# Reading a binder surface on a glutathione-degrading enzyme

The target is a glutathione-specific gamma-glutamylcyclotransferase from Alphaproteobacteria, an enzyme that breaks down glutathione; the sequence shown may be one domain of it. The binder is a minibinder of 68 residues.

Target sequence: MMSLHPCASGHFWVFGYGSLIWNPGFEPVEVRPGRLNGYHRRFCIYSTQYRGTDERPGLVLGLDRGGSCKGLALRIPIEQLEPVKAALWEREMLNNEYHPRILPVRTAEGPVPCLAFVVDRRHRFYSGRLAVAETAAIIAAAHGDRGPCIEYLDNTVRHLDELGLRDPSLTRLRDQVQRLLPPCPPPL

Starting binder sequence: MKTKEEKYKEERDRLIDSVEKKLSPEARKAFREVLKEMLAGWDPGPPDFSDHFEEFYEDFLAEWRRKQ

Co-folded model of the target and the binder:
């Protein structure tokens, strides 16, 4: 069994698979590309404020069981544990849609135990198994306080691609969402 | 008529077979062990198995080659 005590080495690690990749809200002292086996990144959590409304919810990312997920292991000094943990709980646990877990993330320098926020499949905001077309329709139609849901998807795909962490299922989803949008007017 | 789950399992098994036949017996045995971890707890439902599987396989090969 890998060590699952993130504080054992005077540091702890957080696994970023979504917004933590490009907007962590803290300063990691080290960043390693990594792979988490047994979970995959998916648009499977309803958003009713930032990327949708109560009447027309959007979808945001969750880490769901099965498959594997490429992301970033973010190392933080133990002295930063409490403020970083407080910030993470505020941003990730607001509606209790996620379970915090310590999970092994495989890196080129070996596995590291990371704090990861996985979906709670029993939560009312968990979408269940949606077809890709159904997911795309929800994303294409939703808009919230932080803008259109498609903007969140596009931004996520772009940052993953730039970091060499391409997620082909998200790229496919973005392409399907774009097919549902009206044609872009030609440039002048 | 095949169910959604049956179609998923057939595609999954076909992809796994297609890469395993290219592995040496030692590599295949090692691959099977990490594959069990990938599949553990996976609900038959995500239609994107092939996308995740390709990345998983390439990472396995890179690690295996480093250990040789």
């Amino acid at each position: 069994m890998m060590s699952l005590h993130p504080c054992a080495s005077g540091h702890f690690w957080v696994f970023g698979y979504g917004s933590l990749i490009w907007n962590p809200g803290f300063e990691p002292v080290e960043v390693r590309p990594g792979r988490l086996n047994g979970y995959h990144r998916r648009f499977c959590i309803y958003s009713t404020q930032y990327r949708g409304t109560d009447e027309r919810p959007g979808l945001v990312l969750g880490l769901d069981r099965g498959g594997s997920c490429k992301g970033l292991a973010l190392r933080i000094p133990i002295e930063q544990l409490e403020p970083v943990k407080a910030a993470l709980w505020e941003r990730e646990m607001l509606n209790n849609e996620y379970h915090p877990r310590i999970l092994p993330v495989r890196t080129a320098e070996g596995p590291v135990p990371c704090l990861a926020f996985v979906v709670d499949r029993r939560h009312r905001f968990y979408s269940g198994r949606l077809a890709v077309a159904e997911t795309a329709a929800i994303i294409a139609a939703a808009h919230g306080d932080r803008g259109p849901c498609i903007e969140y998807l596009d931004n996520t795909v772009r940052h993953l691609d730039e970091l060499g962490l391409r997620d082909p299922s998200l790229t496919r989803l973005r392409d399907q969402v774009q097919r549902l949008l009206p044609p872009c007017p030609p440039p002048l | 008529m095949k169910t959604k789950e049956e179609k998923y399992k057939e595609e999954r098994d076909r992809l796994i077979d297609s890469v395993e036949k290219k592995l040496s017996p030692e590599a295949r045995k090692a691959f099977r062990e990490v594959l069990k971890e990938m599949l553990a707890g996976w609900d038959p439902g995500p239609p994107d198995f092939s996308d995740h599987f390709e990345e998983f396989y390439e990472d396995f090969l890179a690690e295996w080659r480093r250990k040789q």

The target site is rich in positive charge, with Arg35, Arg65, Lys70, Arg106, Arg121, Arg129 and Arg172. Among them lie small or polar residues such as Asn37, Gly38, Gly67, Ser68 and Ser169. Structures and binding changes alike are computer predictions, and no measurement has confirmed them.

The starting design has no trustworthy predicted placement on the target, so its contacts cannot be read. It is the first incumbent, meaning the best design so far, and every trial modifies the incumbent of its moment.

## Trial 1: aspartate 43 to tyrosine, glycine 45 to arginine

Problem: Both residues sit in the binder's loop between helices 2 and 3. What happens when one becomes aromatic and the other positively charged?

Solution: The pair scores level with the incumbent, which stays. Neither design has a reliable predicted placement, so there are no contacts to explain the result.

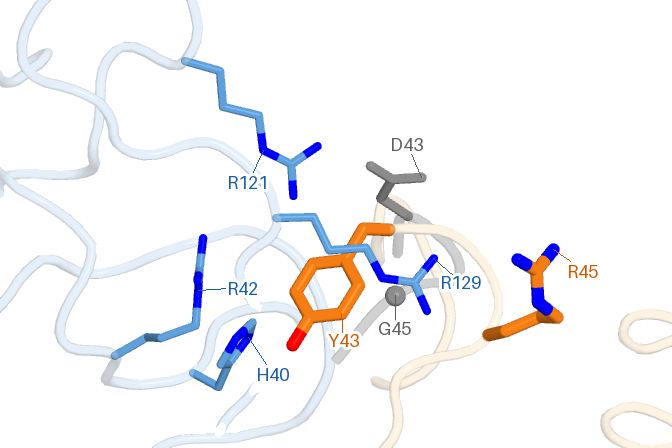
Aspartate 43 to tyrosine and glycine 45 to arginine, with old side chains gray, new ones orange, and the target's His40, Arg42, Arg121 and Arg129 blue. Dashes in these pictures mark polar contacts in a single prediction; the text goes by what most predictions agree on, which may be fewer bonds.

## Trial 2: methionine 38 to phenylalanine, glutamate 55 to serine

Problem: Position 38 is in binder helix 2 and position 55 in helix 3. What do an aromatic ring at one and a small polar group at the other do together?

Solution: The pair is expected to help, and becomes the incumbent. A confident placement now appears. Phe38 lies against the target's Gly67 and Ser68, and its backbone hydrogen-bonds to Gly67's backbone; Ser55 rests on the target's Pro168. A flat ring plausibly suits such small neighbors, but the trial cannot divide the credit.

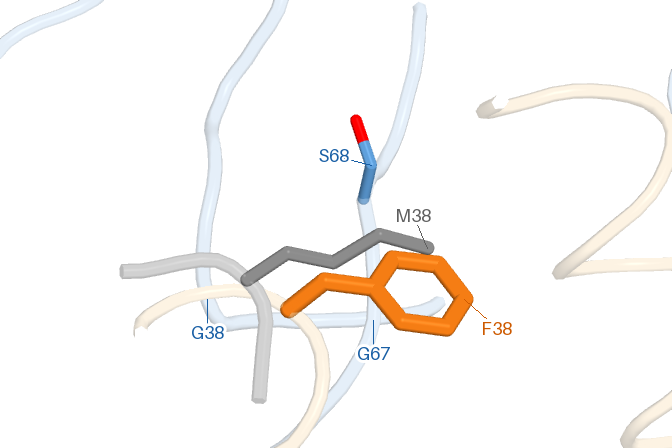
Methionine 38 to phenylalanine, beside the target's Gly38, Gly67 and Ser68.

## Trial 3: glycine 41 to serine

Problem: Glycine 41 opens the binder's loop. Does it matter if this residue gains a small side chain?

Solution: The substitution scores below the incumbent and is dropped. Gly41's backbone had a hydrogen bond to the target's Arg121; with Ser41 the confident placement disappears. Glycine's unusual flexibility may matter here, though the contacts alone do not prove it.

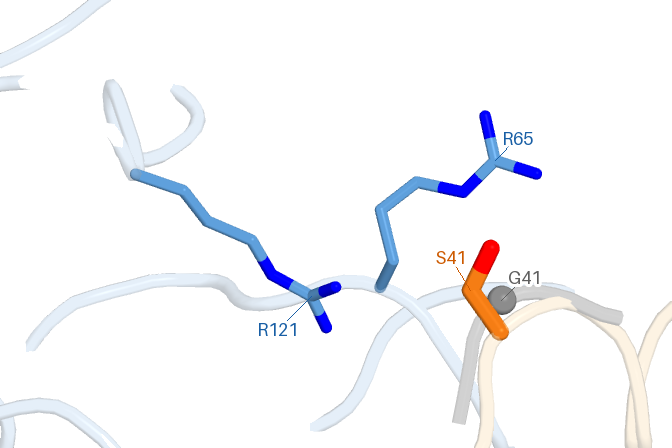
Glycine 41 to serine, beside the target's Arg65 and Arg121.

## Trial 4: proline 44 to aspartate, histidine 52 to asparagine

Problem: Position 44 is in the binder's loop, and 52 is in helix 3. How does the interface respond to a new negative charge and a smaller polar side chain?

Solution: Predicted binding scores above the incumbent, so both substitutions are carried forward. Pro44 had a backbone hydrogen bond to the target's Arg129; Asp44 forms a salt bridge with it. His52 touched the target's His40 and Ser169, while Asn52's side chain hydrogen-bonds to Ser68's backbone. Binder Asp43 also pairs with Arg121, although Gly41's bond to that arginine is lost. Opposite charges are a likely part of the gain, but the two substitutions are not separated.

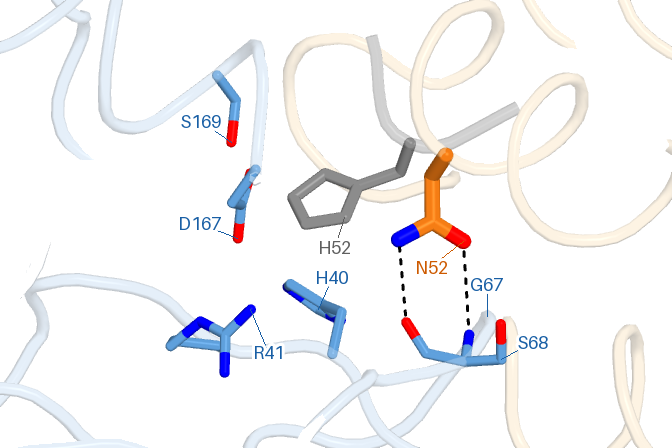
Histidine 52 to asparagine, beside the target's His40, Arg41, Gly67, Ser68, Asp167 and Ser169.

## Trial 5: asparagine 52 to histidine, serine 55 to aspartate

Problem: Both positions lie in binder helix 3. What if histidine returns at 52 while 55 turns acidic?

Solution: This combination is expected to hurt, and the incumbent holds. His52 regains His40 and Ser169 on the target but gives up Asn52's bond to Ser68. Asp55 gains a salt bridge with the target's Lys70, while Ser55's hydrogen bonds to Arg35 vanish. One possible reading is that the new charge pair does not repay the lost hydrogen bonds.

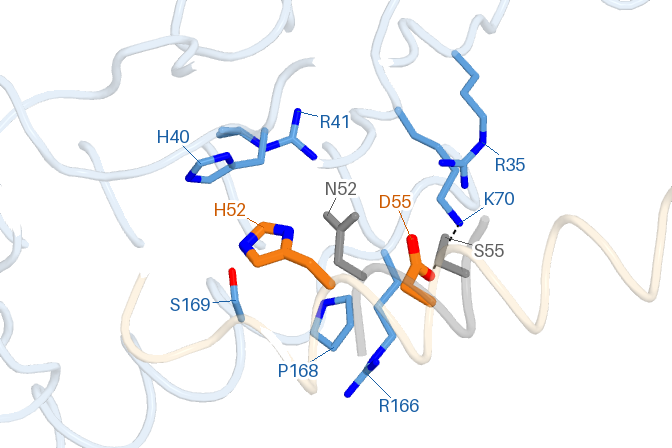
Asparagine 52 to histidine and serine 55 to aspartate, beside the target's Arg35, His40, Arg41, Lys70, Arg166, Pro168 and Ser169.

## Trial 6: proline 47 to glutamate

Problem: Proline 47 sits late in the binder's loop. Can an acidic side chain do more there?

Solution: It scores about level, and proline stays. Pro47 rests against the target's Arg42, whereas Glu47 makes no lasting contact. Despite its suitable charge, glutamate finds no partner, and the proline contact seems to contribute little.

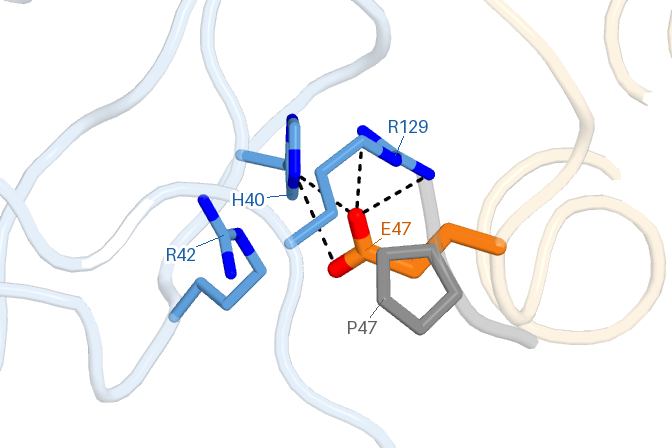
Proline 47 to glutamate, beside the target's His40, Arg42 and Arg129.

## Trial 7: aspartate 59 to lysine

Problem: Aspartate 59 is in binder helix 3. What does reversing its charge do?

Solution: The substitution scores far below the incumbent and is rejected. Asp59 forms salt bridges with the target's Arg35 and Lys70; with Lys59 no dependable placement remains. Repulsion between like charges is the likely reason, and no second substitution clouds it.

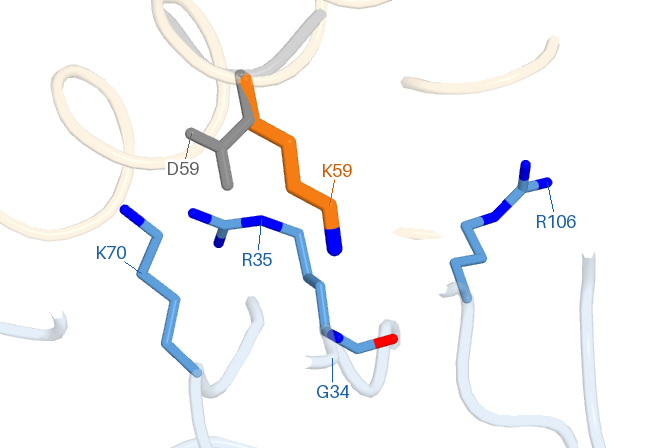
Aspartate 59 to lysine, the variant laid onto the earlier design's pose, beside the target's Gly34, Arg35, Lys70 and Arg106.

## Trial 8: phenylalanine 38 to arginine, aspartate 48 to glycine

Problem: Helix 2 of the binder gains a charge at 38, and its loop loses one at 48. Is that a fair exchange?

Solution: No: predicted binding drops far below the incumbent, which remains. Phe38 had covered the target's Gly67 and Ser68, and Asp48 had paired with Arg172 and touched Ser169. No confident placement survives. Losing a negative charge near an arginine is plausibly harmful, but the damage cannot be apportioned between the two positions.

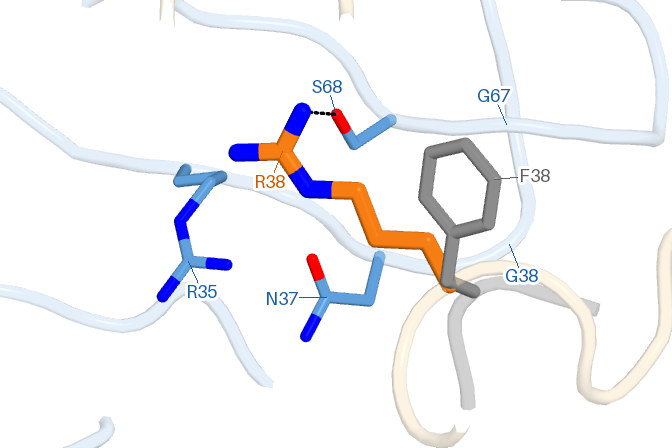
Phenylalanine 38 to arginine, beside the target's Arg35, Asn37, Gly38, Gly67 and Ser68.

## Trial 9: tryptophan 42 to asparagine, proline 47 to aspartate

Problem: Both residues belong to the binder's loop. How much does the interface depend on the large ring at 42?

Solution: The pair is predicted to make no real difference, so the incumbent is kept. Trp42 lies against the target's Gly66 and Gly67, a contact Asn42 does not hold. Asp47 only grazes Arg42 and Leu130. Binder Phe56 now reaches Arg35, which may offset part of the loss.

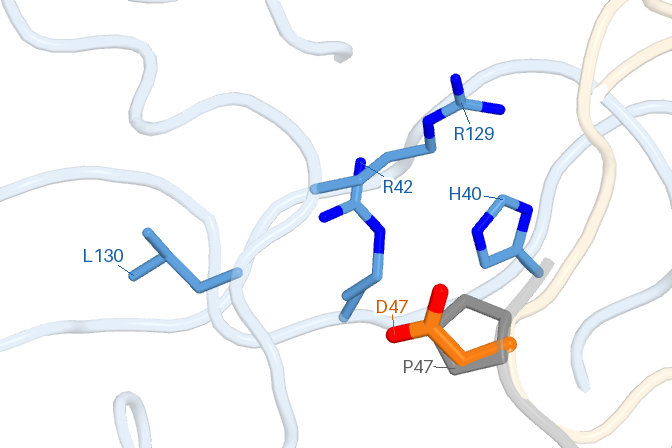
Proline 47 to aspartate, beside the target's His40, Arg42, Arg129 and Leu130.

## Trial 10: asparagine 52 to phenylalanine, serine 55 to aspartate

Problem: The acidic residue at 55 returns, now with an aromatic ring at 52 in the same binder helix. Does the ring fare better than histidine did?

Solution: It is expected to hurt badly, and neither substitution is kept. Phe52 touches the target's His40 and Ser169 but loses the hydrogen bond to Ser68. Asp55 again pairs with Lys70 at the cost of Ser55's bonds to Arg35. Since only position 52 differs from the histidine pair, phenylalanine looks the poorer choice there, perhaps because its side chain cannot hydrogen-bond to Ser169 as histidine's did.

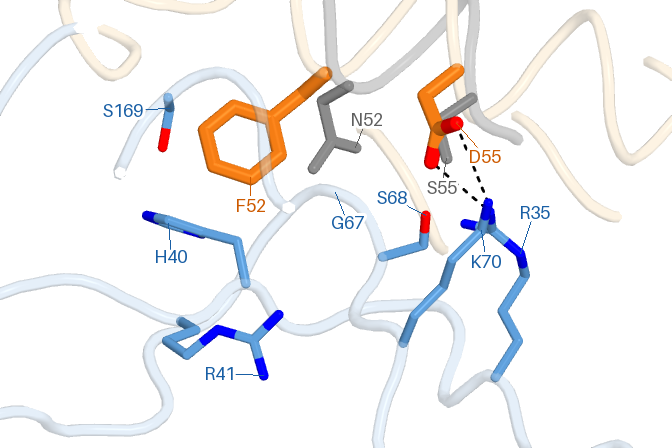
Asparagine 52 to phenylalanine and serine 55 to aspartate, beside the target's Arg35, His40, Arg41, Gly67, Ser68, Lys70 and Ser169.

## Trial 11: phenylalanine 38 to proline, proline 47 to lysine

Problem: A proline enters binder helix 2 at 38, and another leaves the loop at 47. What becomes of the placement?

Solution: The design scores far below the incumbent, which stands. The binder is modelled in a different placement, and neither new residue keeps a lasting contact with the target. Proline commonly disrupts helices, a plausible cause, but lysine 47 was changed at the same time.

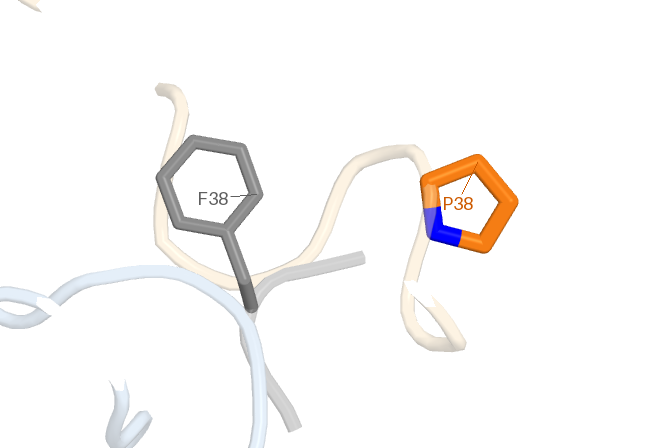
Phenylalanine 38 to proline, the old binder laid onto the new pose, with no target residue close enough to be drawn.

## Trial 12: aspartate 51 to leucine, serine 55 to arginine

Problem: Binder helix 3 loses a negative charge at 51 and gains a positive one at 55. Where does that leave the balance?

Solution: Roughly where it began: the pair scores level, and the incumbent continues. Leu51 keeps Asp51's contact with the target's Pro168 but not its salt bridge with Arg172. Arg55 loses the bonds to Arg35 and sits near like-charged Lys70, yet its side chain hydrogen-bonds to Arg166's backbone. Gains and losses may simply cancel.

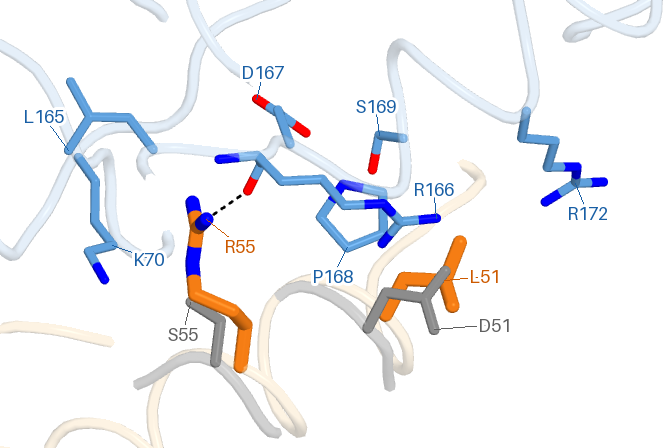
Serine 55 to arginine and aspartate 51 to leucine, beside the target's Lys70, Leu165, Arg166, Asp167, Pro168, Ser169 and Arg172.

## Trial 13: phenylalanine 38 to isoleucine, phenylalanine 56 to lysine

Problem: Two aromatic rings, one in each of binder helices 2 and 3, are replaced. Can the interface spare them?

Solution: Predicted binding is much weaker, and both rings are retained. Phe38 and Phe56 each lie against the target's Ser68, with Phe38 also covering Gly67; the variant has no reliable placement. Loss of aromatic surface is a reasonable suspect, but the two positions are not separated.

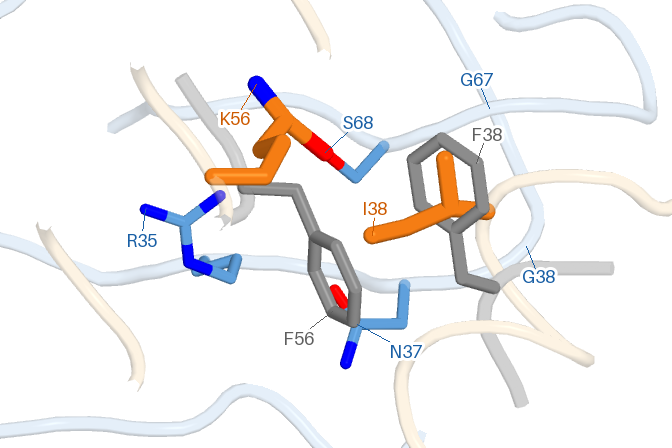
Phenylalanine 38 to isoleucine and phenylalanine 56 to lysine, beside the target's Arg35, Asn37, Gly38, Gly67 and Ser68.

## Trial 14: phenylalanine 56 to asparagine

Problem: Now position 56 changes alone. Will a smaller, polar side chain serve?

Solution: It scores far below, and phenylalanine stays. The ring's contact with the target's Ser68 goes, along with any confident placement. Asparagine's smaller size and greater polarity probably make it a poor substitute, and here the loss belongs to position 56 alone.

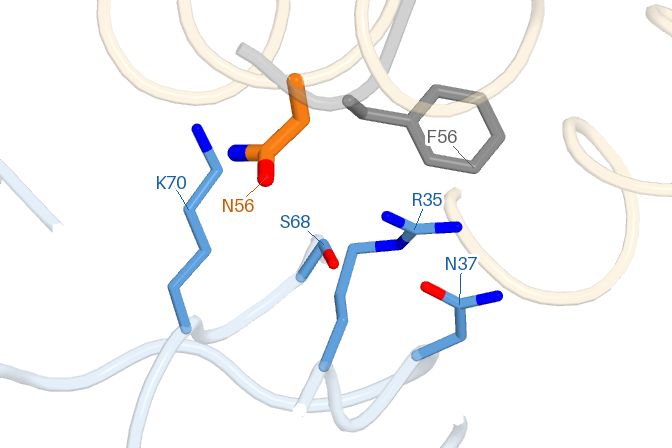
Phenylalanine 56 to asparagine, beside the target's Arg35, Asn37, Ser68 and Lys70.

## Trial 15: valine 34 to glutamine

Problem: Valine 34 is in binder helix 2. What can a longer, polar side chain do there?

Solution: The substitution is expected to help, and glutamine joins the incumbent. Val34 merely brushes the target's Arg106; Gln34 lies against it and hydrogen-bonds to Arg35 and Asn37. Binder Glu63 now pairs with Arg35, while Ser55 and Asp59 lose their polar links to it. Glutamine's ability to hydrogen-bond among polar neighbors is the likely advantage.

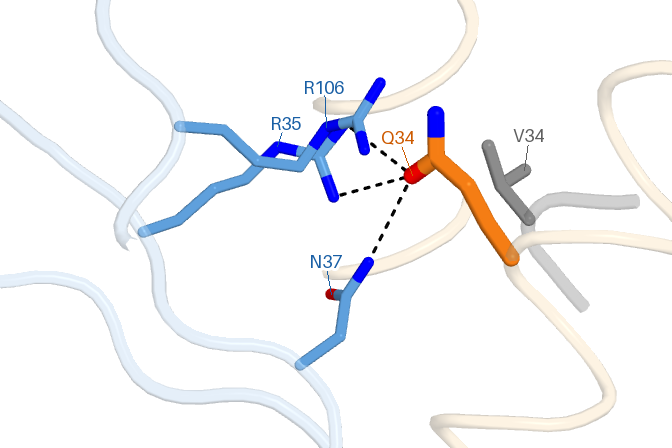
Valine 34 to glutamine, beside the target's Arg35, Asn37 and Arg106.

## Trial 16: phenylalanine 38 to leucine, asparagine 52 to threonine

Problem: Position 38 stays greasy but loses its ring, and 52 stays polar but changes shape. Are these gentle swaps tolerated?

Solution: They are expected to hurt severely, so the incumbent is unchanged. Leu38 keeps the contacts with the target's Gly67 and Ser68, but Thr52 only skims Ser68 and loses Asn52's hydrogen bond. That loss may contribute, though the contacts do not account for so large a drop or separate the two substitutions.

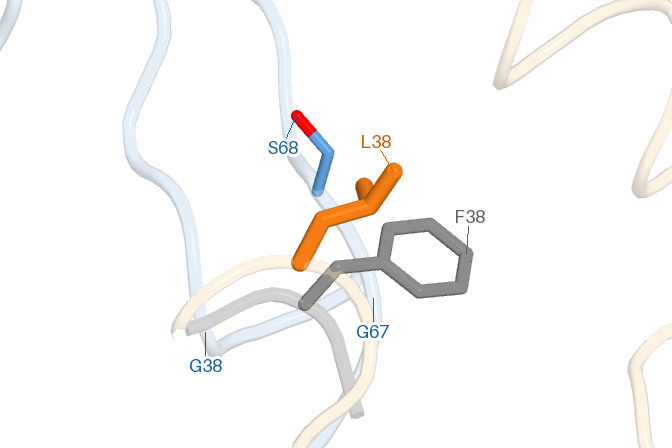
Phenylalanine 38 to leucine, beside the target's Gly38, Gly67 and Ser68.

## The final design

The overall best is the incumbent from the valine 34 to glutamine trial. It carries Gln34, Phe38, Asp44, Asn52 and Ser55, and scores far above the start.

Final binder sequence: MKTKEEKYKEERDRLIDSVEKKLSPEARKAFREQLKEFLAGWDDGPPDFSDNFESFYEDFLAEWRRKQ

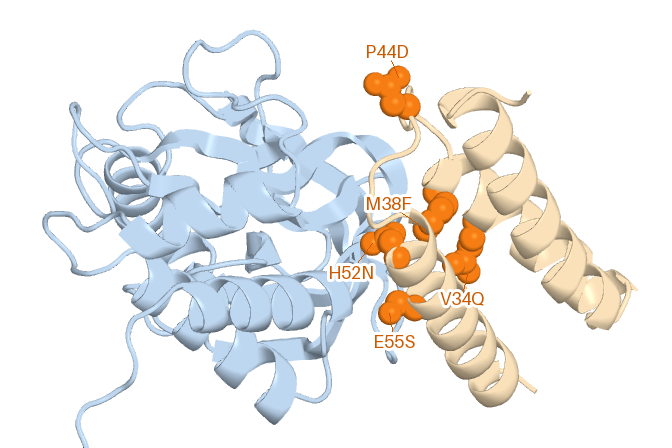
The whole final complex, with the target pale blue, the binder pale orange, and side chains that differ from the start shown as orange spheres.

## What this target wants from a binder

The predictions favor aromatic side chains at binder positions 38 and 56, against the target's Gly67 and Ser68. The case is clearest at 56, where asparagine alone is very costly. At 38, arginine, proline, isoleucine and leucine all accompany large losses, but always with a second substitution.

They also favor negative charge facing the target's arginines and lysine. Asp59 is the firmest example, since lysine there fails on its own. In the final model, Asp43, Asp44, Asp51 and Glu63 also form salt bridges with target arginines, but their separate worth is untested; leucine at 51 is even tolerated alongside arginine 55.

Polar side chains that can hydrogen-bond suit two more places. Gln34 beats valine in a clean comparison. Asn52 is favored over histidine, phenylalanine and threonine, though only in paired trials. Position 55 is less settled: serine is present in the best design, aspartate appears only in losing pairs, and arginine in a neutral one.

What to avoid, then, is reversing the charge at 59, removing the ring at 56, and, more tentatively, replacing Phe38 or adding a side chain at Gly41. Loop positions 42 and 47 look more forgiving, so they are the likelier places to vary.